How does a binder grip a surface that offers few large side chains to hold? This site, on a Roadblock/LC7 domain-containing protein from Streptomyces, is a helix face rich in alanine and glycine, bordered by charged residues and by a loop that places an aspartate close to a leucine.

The target sequence is: MVPEAEAQDVLAELQRLRARVPLLSGALAASTDGLVLAHDTPGVEAEGVAALTAAALGVAIRMTDATGRSGFRELLVRGGTGYIATYAAGSSAVLTLLAEDRINVGRLHLEGRRAGTRIGELIDAALERAAHPAPPAHAPEPPTPRPGPLPRRT

The starting design, a 72-residue minibinder that meets the site with its first two helices, is: SLTPEEILRYRFRRVAIALFKEWRKAKATGKFKSEEEAEGFLVFILLALADRRGMTPDLLELFNELYREFVG

Backbone model:
Amino acid sequence: MVPEAEAQDVLAELQRLRARVPLLSGALAASTDGLVLAHDTPGVEAEGVAALTAAALGVAIRMTDATGRSGFRELLVRGGTGYIATYAAGSSAVLTLLAEDRINVGRLHLEGRRAGTRIGELIDAALERAAHPAPPAHAPEPPTPRPGPLPRRT
Amino acid sequence: SLTPEEILRYRFRRVAIALFKEWRKAKATGKFKSEEEAEGFLVFILLALADRRGMTPDLLELFNELYREFVG
Repeated sequence: MVPEAEAQDVLAELQRLRARVPLLSGALAASTDGLVLAHDTPGVEAEGVAALTAAALGVAIRMTDATGRSGFRELLVRGGTGYIATYAAGSSAVLTLLAEDRINVGRLHLEGRRAGTRIGELIDAALERAAHPAPPAHAPEPPTPRPGPLPRRT
Repeated sequence: SLTPEEILRYRFRRVAIALFKEWRKAKATGKFKSEEEAEGFLVFILLALADRRGMTPDLLELFNELYREFVG
């Protein structure tokens, strides 16, 4: 899971994106399996959108595989009053943007791909740190491996 | 420290509950033409989520528990 400090960094990226891109009404970063990592989605239930997006991602991935176009990059849904656009964000997450119908779609994709890349880097780095934690600030001496025969002792 | 299976079950449960809540809201606001359509959509969506993770006996049982709780 992404720690709280890293979730705040992702949230800051979402907030800057919304401030920079006119007509962007929401931004949500979620894991590919559908858990919210950070969101700025006023008036929208982020957990539900994240869960629905994960299901849609699963179908989209199957579509790319079935057509020999394997690999998810982005999905655009044009609703009756606006867009829902989901972009790959590293290996473990997606960025979903909610936009008003009059938004410039070219700019939406450009900003979404760029923000997805930045957020993906933040999330992937956080997951890598969690898998290989740094020693505490006042770290005990690292354990010295005991001398012994390799694997045969197991 | 949880096993990989325990983590998978926990994460799937959280996402599934969020989907059931969205499903209930859609049903209550008339988004489905029939009970059969509502159930079909729910089953399809939950299976799509489980497919990406691999359907295990543990996830199948959790799916059935949530289905009974939310669908009756």

All structures and outcomes here are computational predictions, untested by experiment. Each step makes one or more substitutions in the best binder so far, the incumbent, and is judged against it.

Binder A18, in the first helix, rests against target E47. What follows from changing A to K at position 18?

Predicted affinity is lower, and the starting design stays. K18 forms a salt bridge with target E47, but binder I45 loses contact with target A55. The new ion pair may be worth too little to offset the disturbed packing.

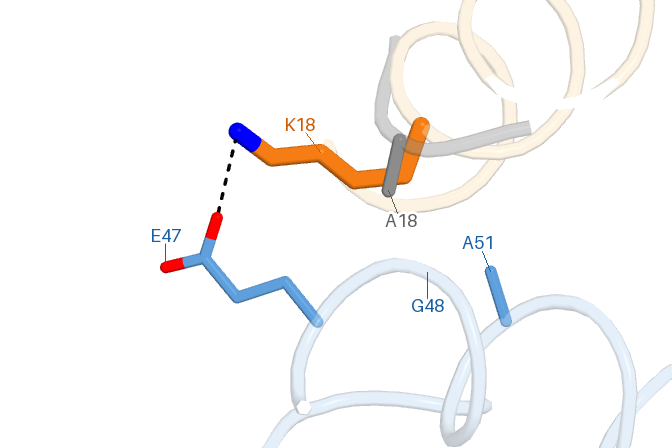
A to K at position 18 beside target E47, G48 and A51, with the old side chain gray, the new one orange and target residues blue. Only one of the repeated predictions is pictured each time, with dashes for its possible hydrogen bonds; the discussion ignores those that don't recur across predictions.

Binder V15, a turn earlier, nestles among target G34, L35 and A51. How does V to Q at position 15 fare?

The substitution is predicted to weaken binding greatly and is dropped. No reliable pose emerges. A likely reason is that the longer, polar glutamine finds neither room nor hydrogen-bond partners in this nonpolar patch.

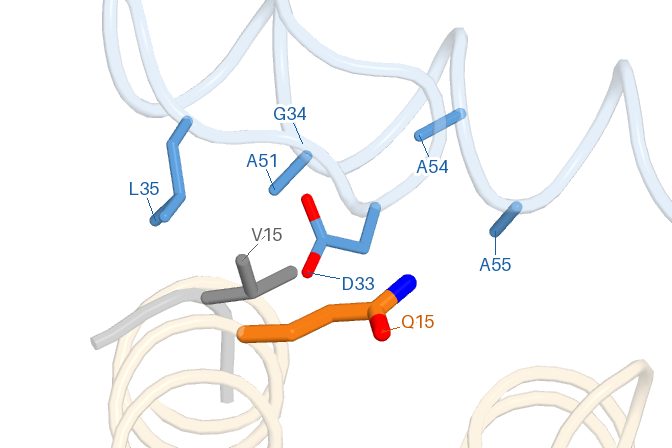
V to Q at position 15, with target G34, L35 and A51 among its neighbours.

In the second helix, binder L49 lies against target A54 and A55. What does L to Y at position 49 do?

Predicted affinity is about the same, so leucine stays. The tyrosine keeps those contacts, reaches target D33 and hydrogen-bonds to its backbone. Binder A18 and F44 meanwhile lose their packing, so gains and losses may cancel.

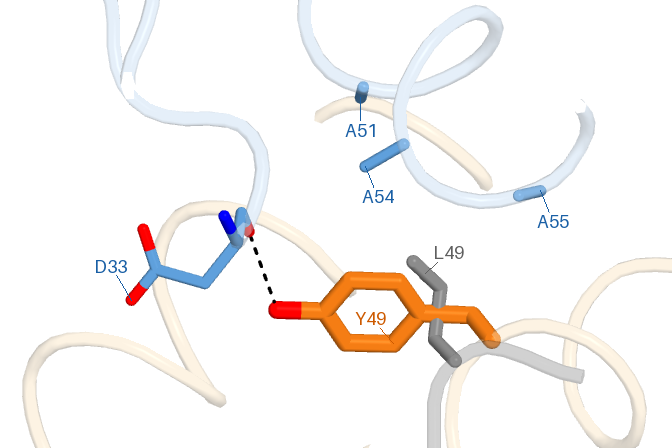
L to Y at position 49, near target D33, A54 and A55.

Binder R11 hydrogen-bonds to target S31, pairs with D33 and leans on L35. Binder R53 engages both the charge and backbone of target D33, while binder A18 touches target E47. What comes of combining R to M at position 11, A to V at position 18 and R to D at position 53?

The combination is computed to be strongly unfavorable and is discarded. No convincing complex is found. Removing both arginines from target D33 and putting a like charge nearby is a plausible cause, though no single substitution can be blamed.

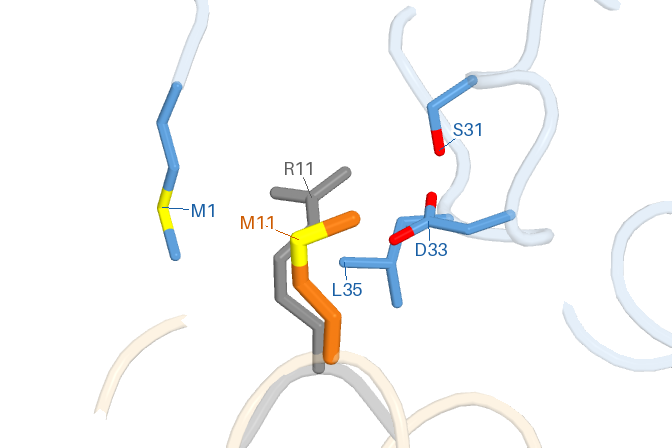
R to M at position 11 near target S31, D33 and L35, with the variant laid onto the earlier design's pose.

What about V to K at position 15, where the valine contacts target G34, L35 and A51?

This is expected to reduce affinity sharply, and valine is retained. The binder cannot be placed with confidence. Although target D33 is nearby, lysine fares as glutamine does, suggesting that this spot suits a compact, nonpolar side chain.

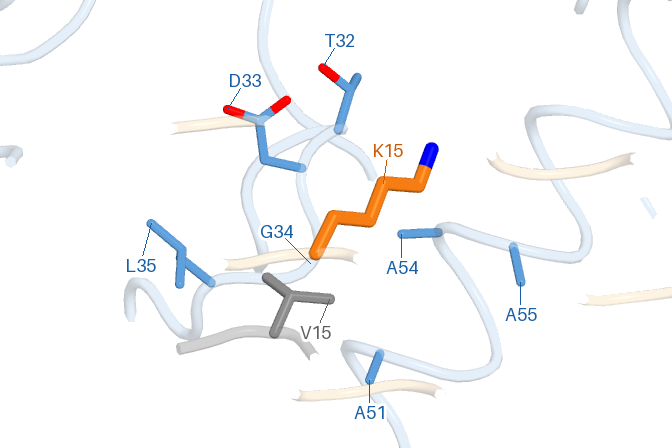
V to K at position 15, shown with target D33, G34, L35 and A51.

Binder R11 holds target S31, D33 and L35, binder F44 touches target V59, and binder L49 covers target A54 and A55. How do R to D at position 11, F to Y at position 44 and L to V at position 49 act together?

Predicted affinity is far lower, and the incumbent stands. There is no dependable pose to inspect. Aspartate at position 11 may repel target D33, but altered packing from the other substitutions could also contribute.

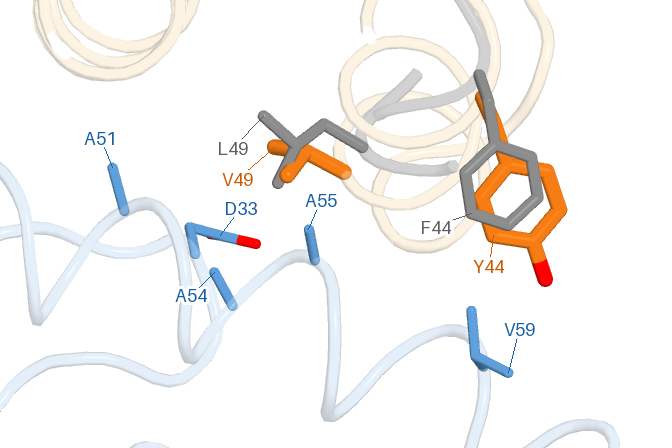
L to V at position 49 and F to Y at position 44, near target A54, A55 and V59.

Binder D51, in the second helix, forms a salt bridge with target R62. What is the effect of D to E at position 51?

The change is computed to be roughly neutral and is not kept. Glutamate preserves the bridge and adds packing against target R62, but the extra reach apparently buys little.

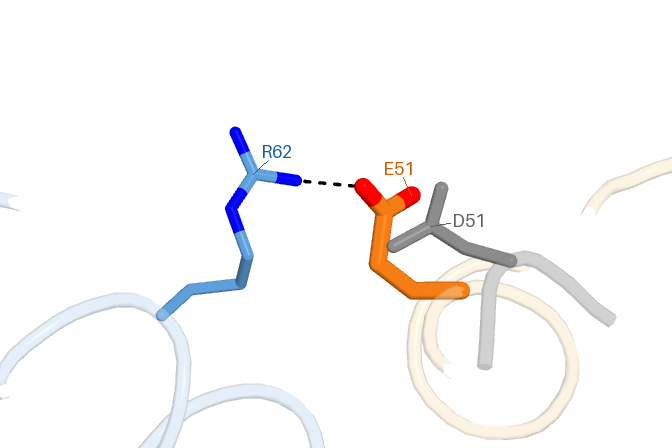
D to E at position 51, opposite target R62.

Binder R14 leans on target L35, and binder E22 on target G48. Binder R52 hydrogen-bonds to the backbone of target T32 and lies against that residue and G58. What happens with R to S at position 14, E to N at position 22 and R to S at position 52?

Together they are predicted to diminish binding, so none is adopted. S14 and N22 only graze the target, S52 makes no lasting contact, and packing along the second helix thins. Shortening all three side chains probably gives up too much interface.

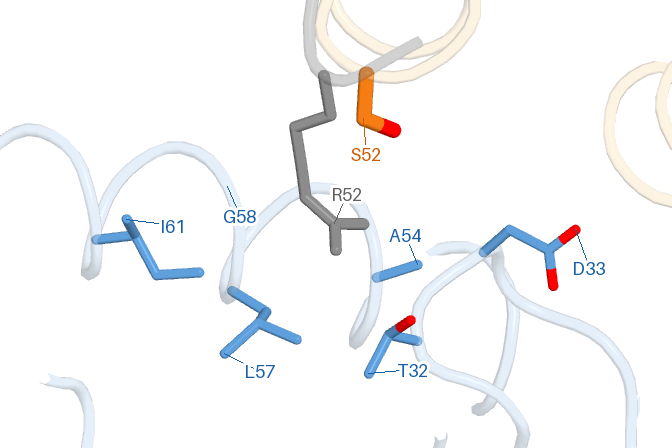
R to S at position 52, with target T32, D33 and G58.

The alanine at binder position 18 still touches target E47. How does A to I at position 18 compare?

Predicted binding is essentially unchanged, and alanine remains. Isoleucine contacts target A51 as well as E47, so there seems to be room for nonpolar bulk but little reward for it.

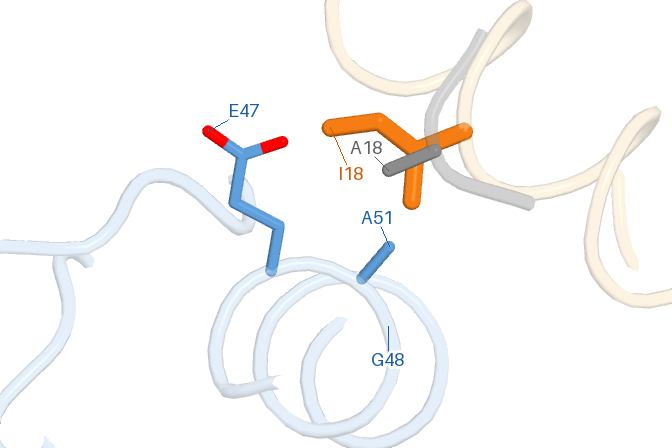
A to I at position 18, alongside target E47, G48 and A51.

Binder D51 is still paired with target R62. What results from D to N at position 51, which replaces an acid with an amide of similar size?

The substitution is expected to enhance affinity, and this variant becomes the incumbent. The salt bridge disappears, and N51 merely brushes target G58 and V59. Elsewhere, binder E22 gains target L52, binder F44 moves from target V59 to A55, and binder I45 and L49 give up some packing.

These contacts do not clearly explain the result. Since glutamate makes no difference, shedding the negative charge may be what matters, perhaps because an amide costs less to strip of water.

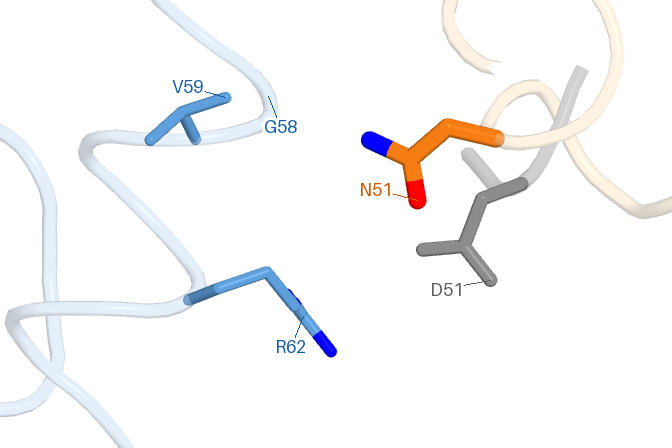
D to N at position 51, near target G58, V59 and R62.

With N51 in place, binder L19 in the first helix sits against target A51 and L52. What does L to F at position 19 bring?

It is predicted to weaken binding severely and is set aside. F19 keeps target L52 but loses A51, and the binder shifts, rearranging contacts on both helices. The rigid ring probably fits this close approach less well than leucine.

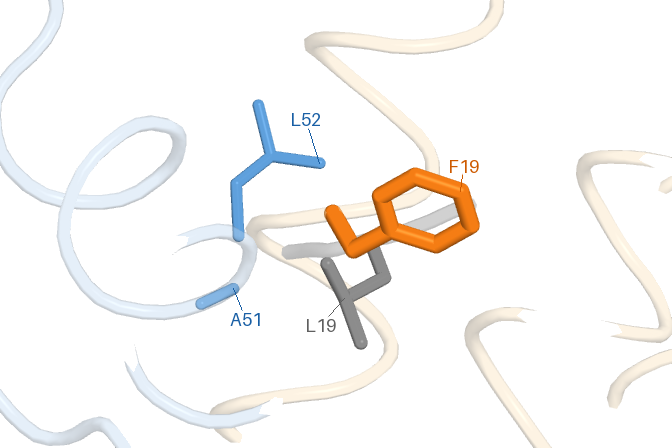
L to F at position 19 by target A51 and L52, with the old binder laid onto the new pose.

Binder L19 meets target A51 and L52, binder R52 bonds to the backbone of target T32, and binder Y67, in the third helix, has no stable target contact. What if L to F at position 19 comes with R to V at position 52 and Y to L at position 67?

The set is computed to be unfavorable, though less so than the phenylalanine alone, and the incumbent holds. F19 now retains the leucine's partners and V52 touches target D33 and A54, but binder E22 and A48 lose packing. The accompanying substitutions may partly accommodate the ring.

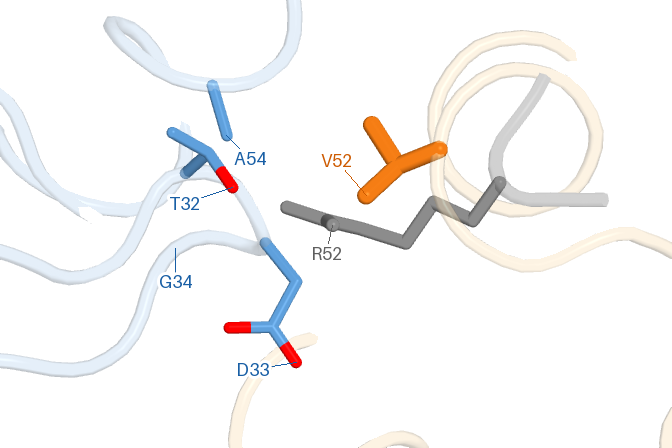
R to V at position 52, with target T32, D33 and A54.

Binder S1, at the amino terminus, has no persistent contact with the target. Does S to G at position 1 matter?

Predicted affinity hardly moves, and serine stays. Glycine makes no lasting contact either, consistent with a loose chain end.

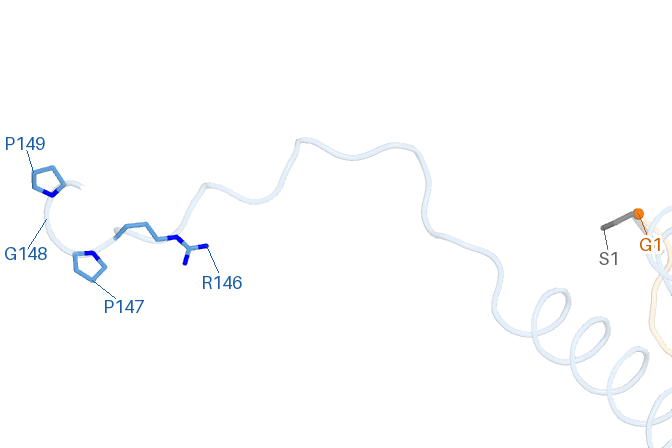
S to G at position 1, with target R146, P147, G148 and P149.

Binder L8, in the first helix, also lacks a regular partner on the target. What follows from L to K at position 8?

The substitution is predicted to boost binding, and K8 joins N51 in the incumbent. Lysine forms no stable target contact, so the interface offers no direct explanation. It may suit an exposed position better, or attract the site's acidic residues from a distance.

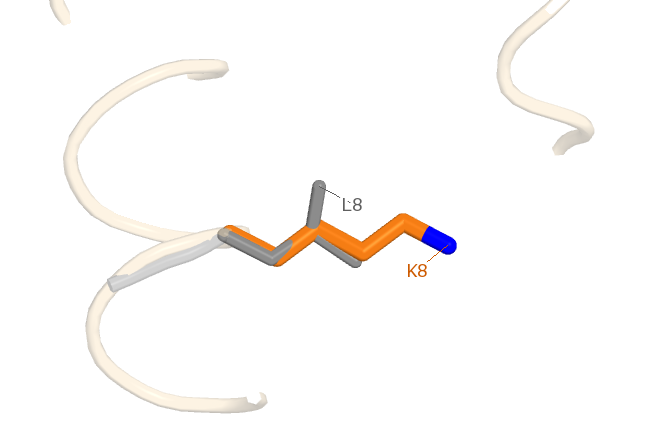
L to K at position 8, with no target residue close enough to be drawn.

In this incumbent, binder R52 bonds to the backbone of target T32 and touches target I61, while binder R53 bonds to the backbone of target D33. The binder's terminal G72 has no settled contact. How do R to I at position 52, R to F at position 53 and G to Q at position 72 fare together?

Predicted affinity is higher, and all three are carried forward. I52 lies against target D33 and A54, F53 also meets target D33, and Q72 stays unengaged, while binder F41 loses target L52. Nonpolar packing may serve better here than hydrogen bonds from flexible arginines, but no substitution is tested alone.

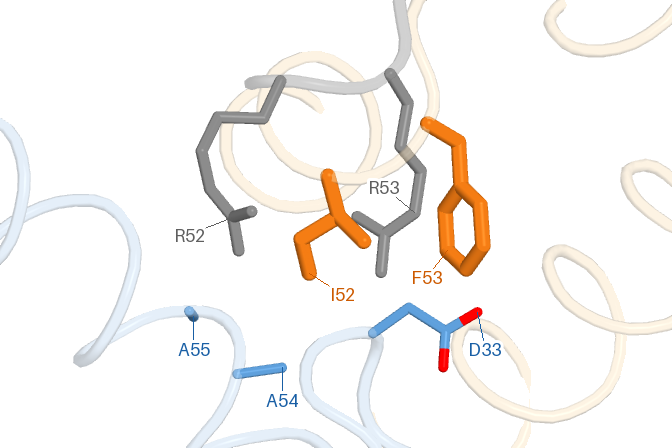
R to I at position 52 and R to F at position 53 near target D33, A54 and A55, with the old binder laid onto the new pose.

Binder R11 still engages target S31, D33 and L35, binder A18 touches target E47, and binder I52 meets target D33 and A54. What comes of R to N at position 11, A to M at position 18 and I to H at position 52?

This step is expected to reduce affinity greatly and is not adopted. No trustworthy pose results. Losing the arginine's grip on the target loop would fit the earlier replacements at position 11, although each comes with other substitutions.

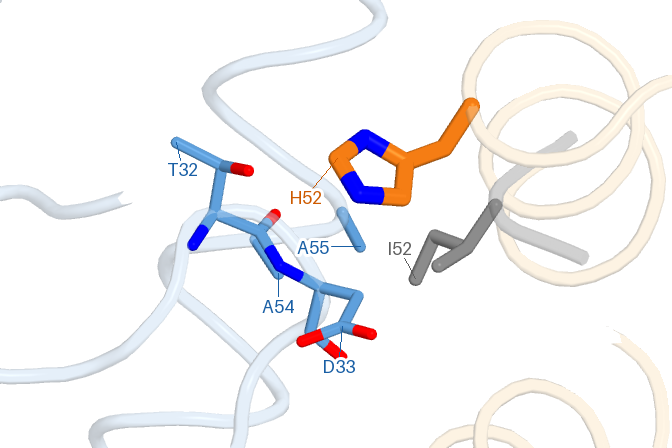
I to H at position 52, beside target T32, D33, A54 and A55.

The best design therefore carries K8, N51, I52, F53 and Q72. Its predicted affinity is far higher than that of the start, and its interface is modelled with confidence.

Its sequence is: SLTPEEIKRYRFRRVAIALFKEWRKAKATGKFKSEEEAEGFLVFILLALANIFGMTPDLLELFNELYREFVQ

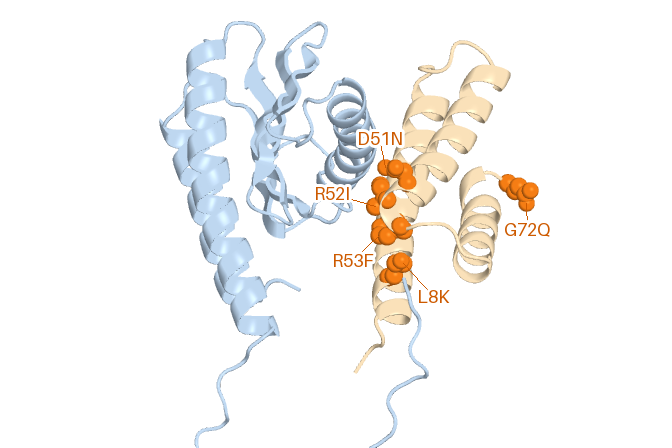
The whole final complex, with the target pale blue, the binder pale orange and side chains that differ from the start as orange spheres.

The predictions favor a binder whose first helix sets aliphatic side chains, V15 and L19, against the patch formed by target G34, L35, A51 and L52. They also appear to favor keeping binder R11 as the polar partner of target S31 and D33. Binder R14, A18 and E22 complete this face, with alanine or isoleucine acceptable at position 18.

On the second helix, binder F44 and A48 cover target A55, a neutral amide is preferred to an acid at position 51, and nonpolar I52 and F53, favored as part of a set, meet the target loop. Away from the contacts, lysine is preferred to leucine at position 8.

The clearest things to avoid are long polar or charged side chains at position 15, phenylalanine at position 19 and lysine at position 18. Combined substitutions also argue, less directly, against placing acids opposite target D33 or shortening positions 14, 22 and 52 together.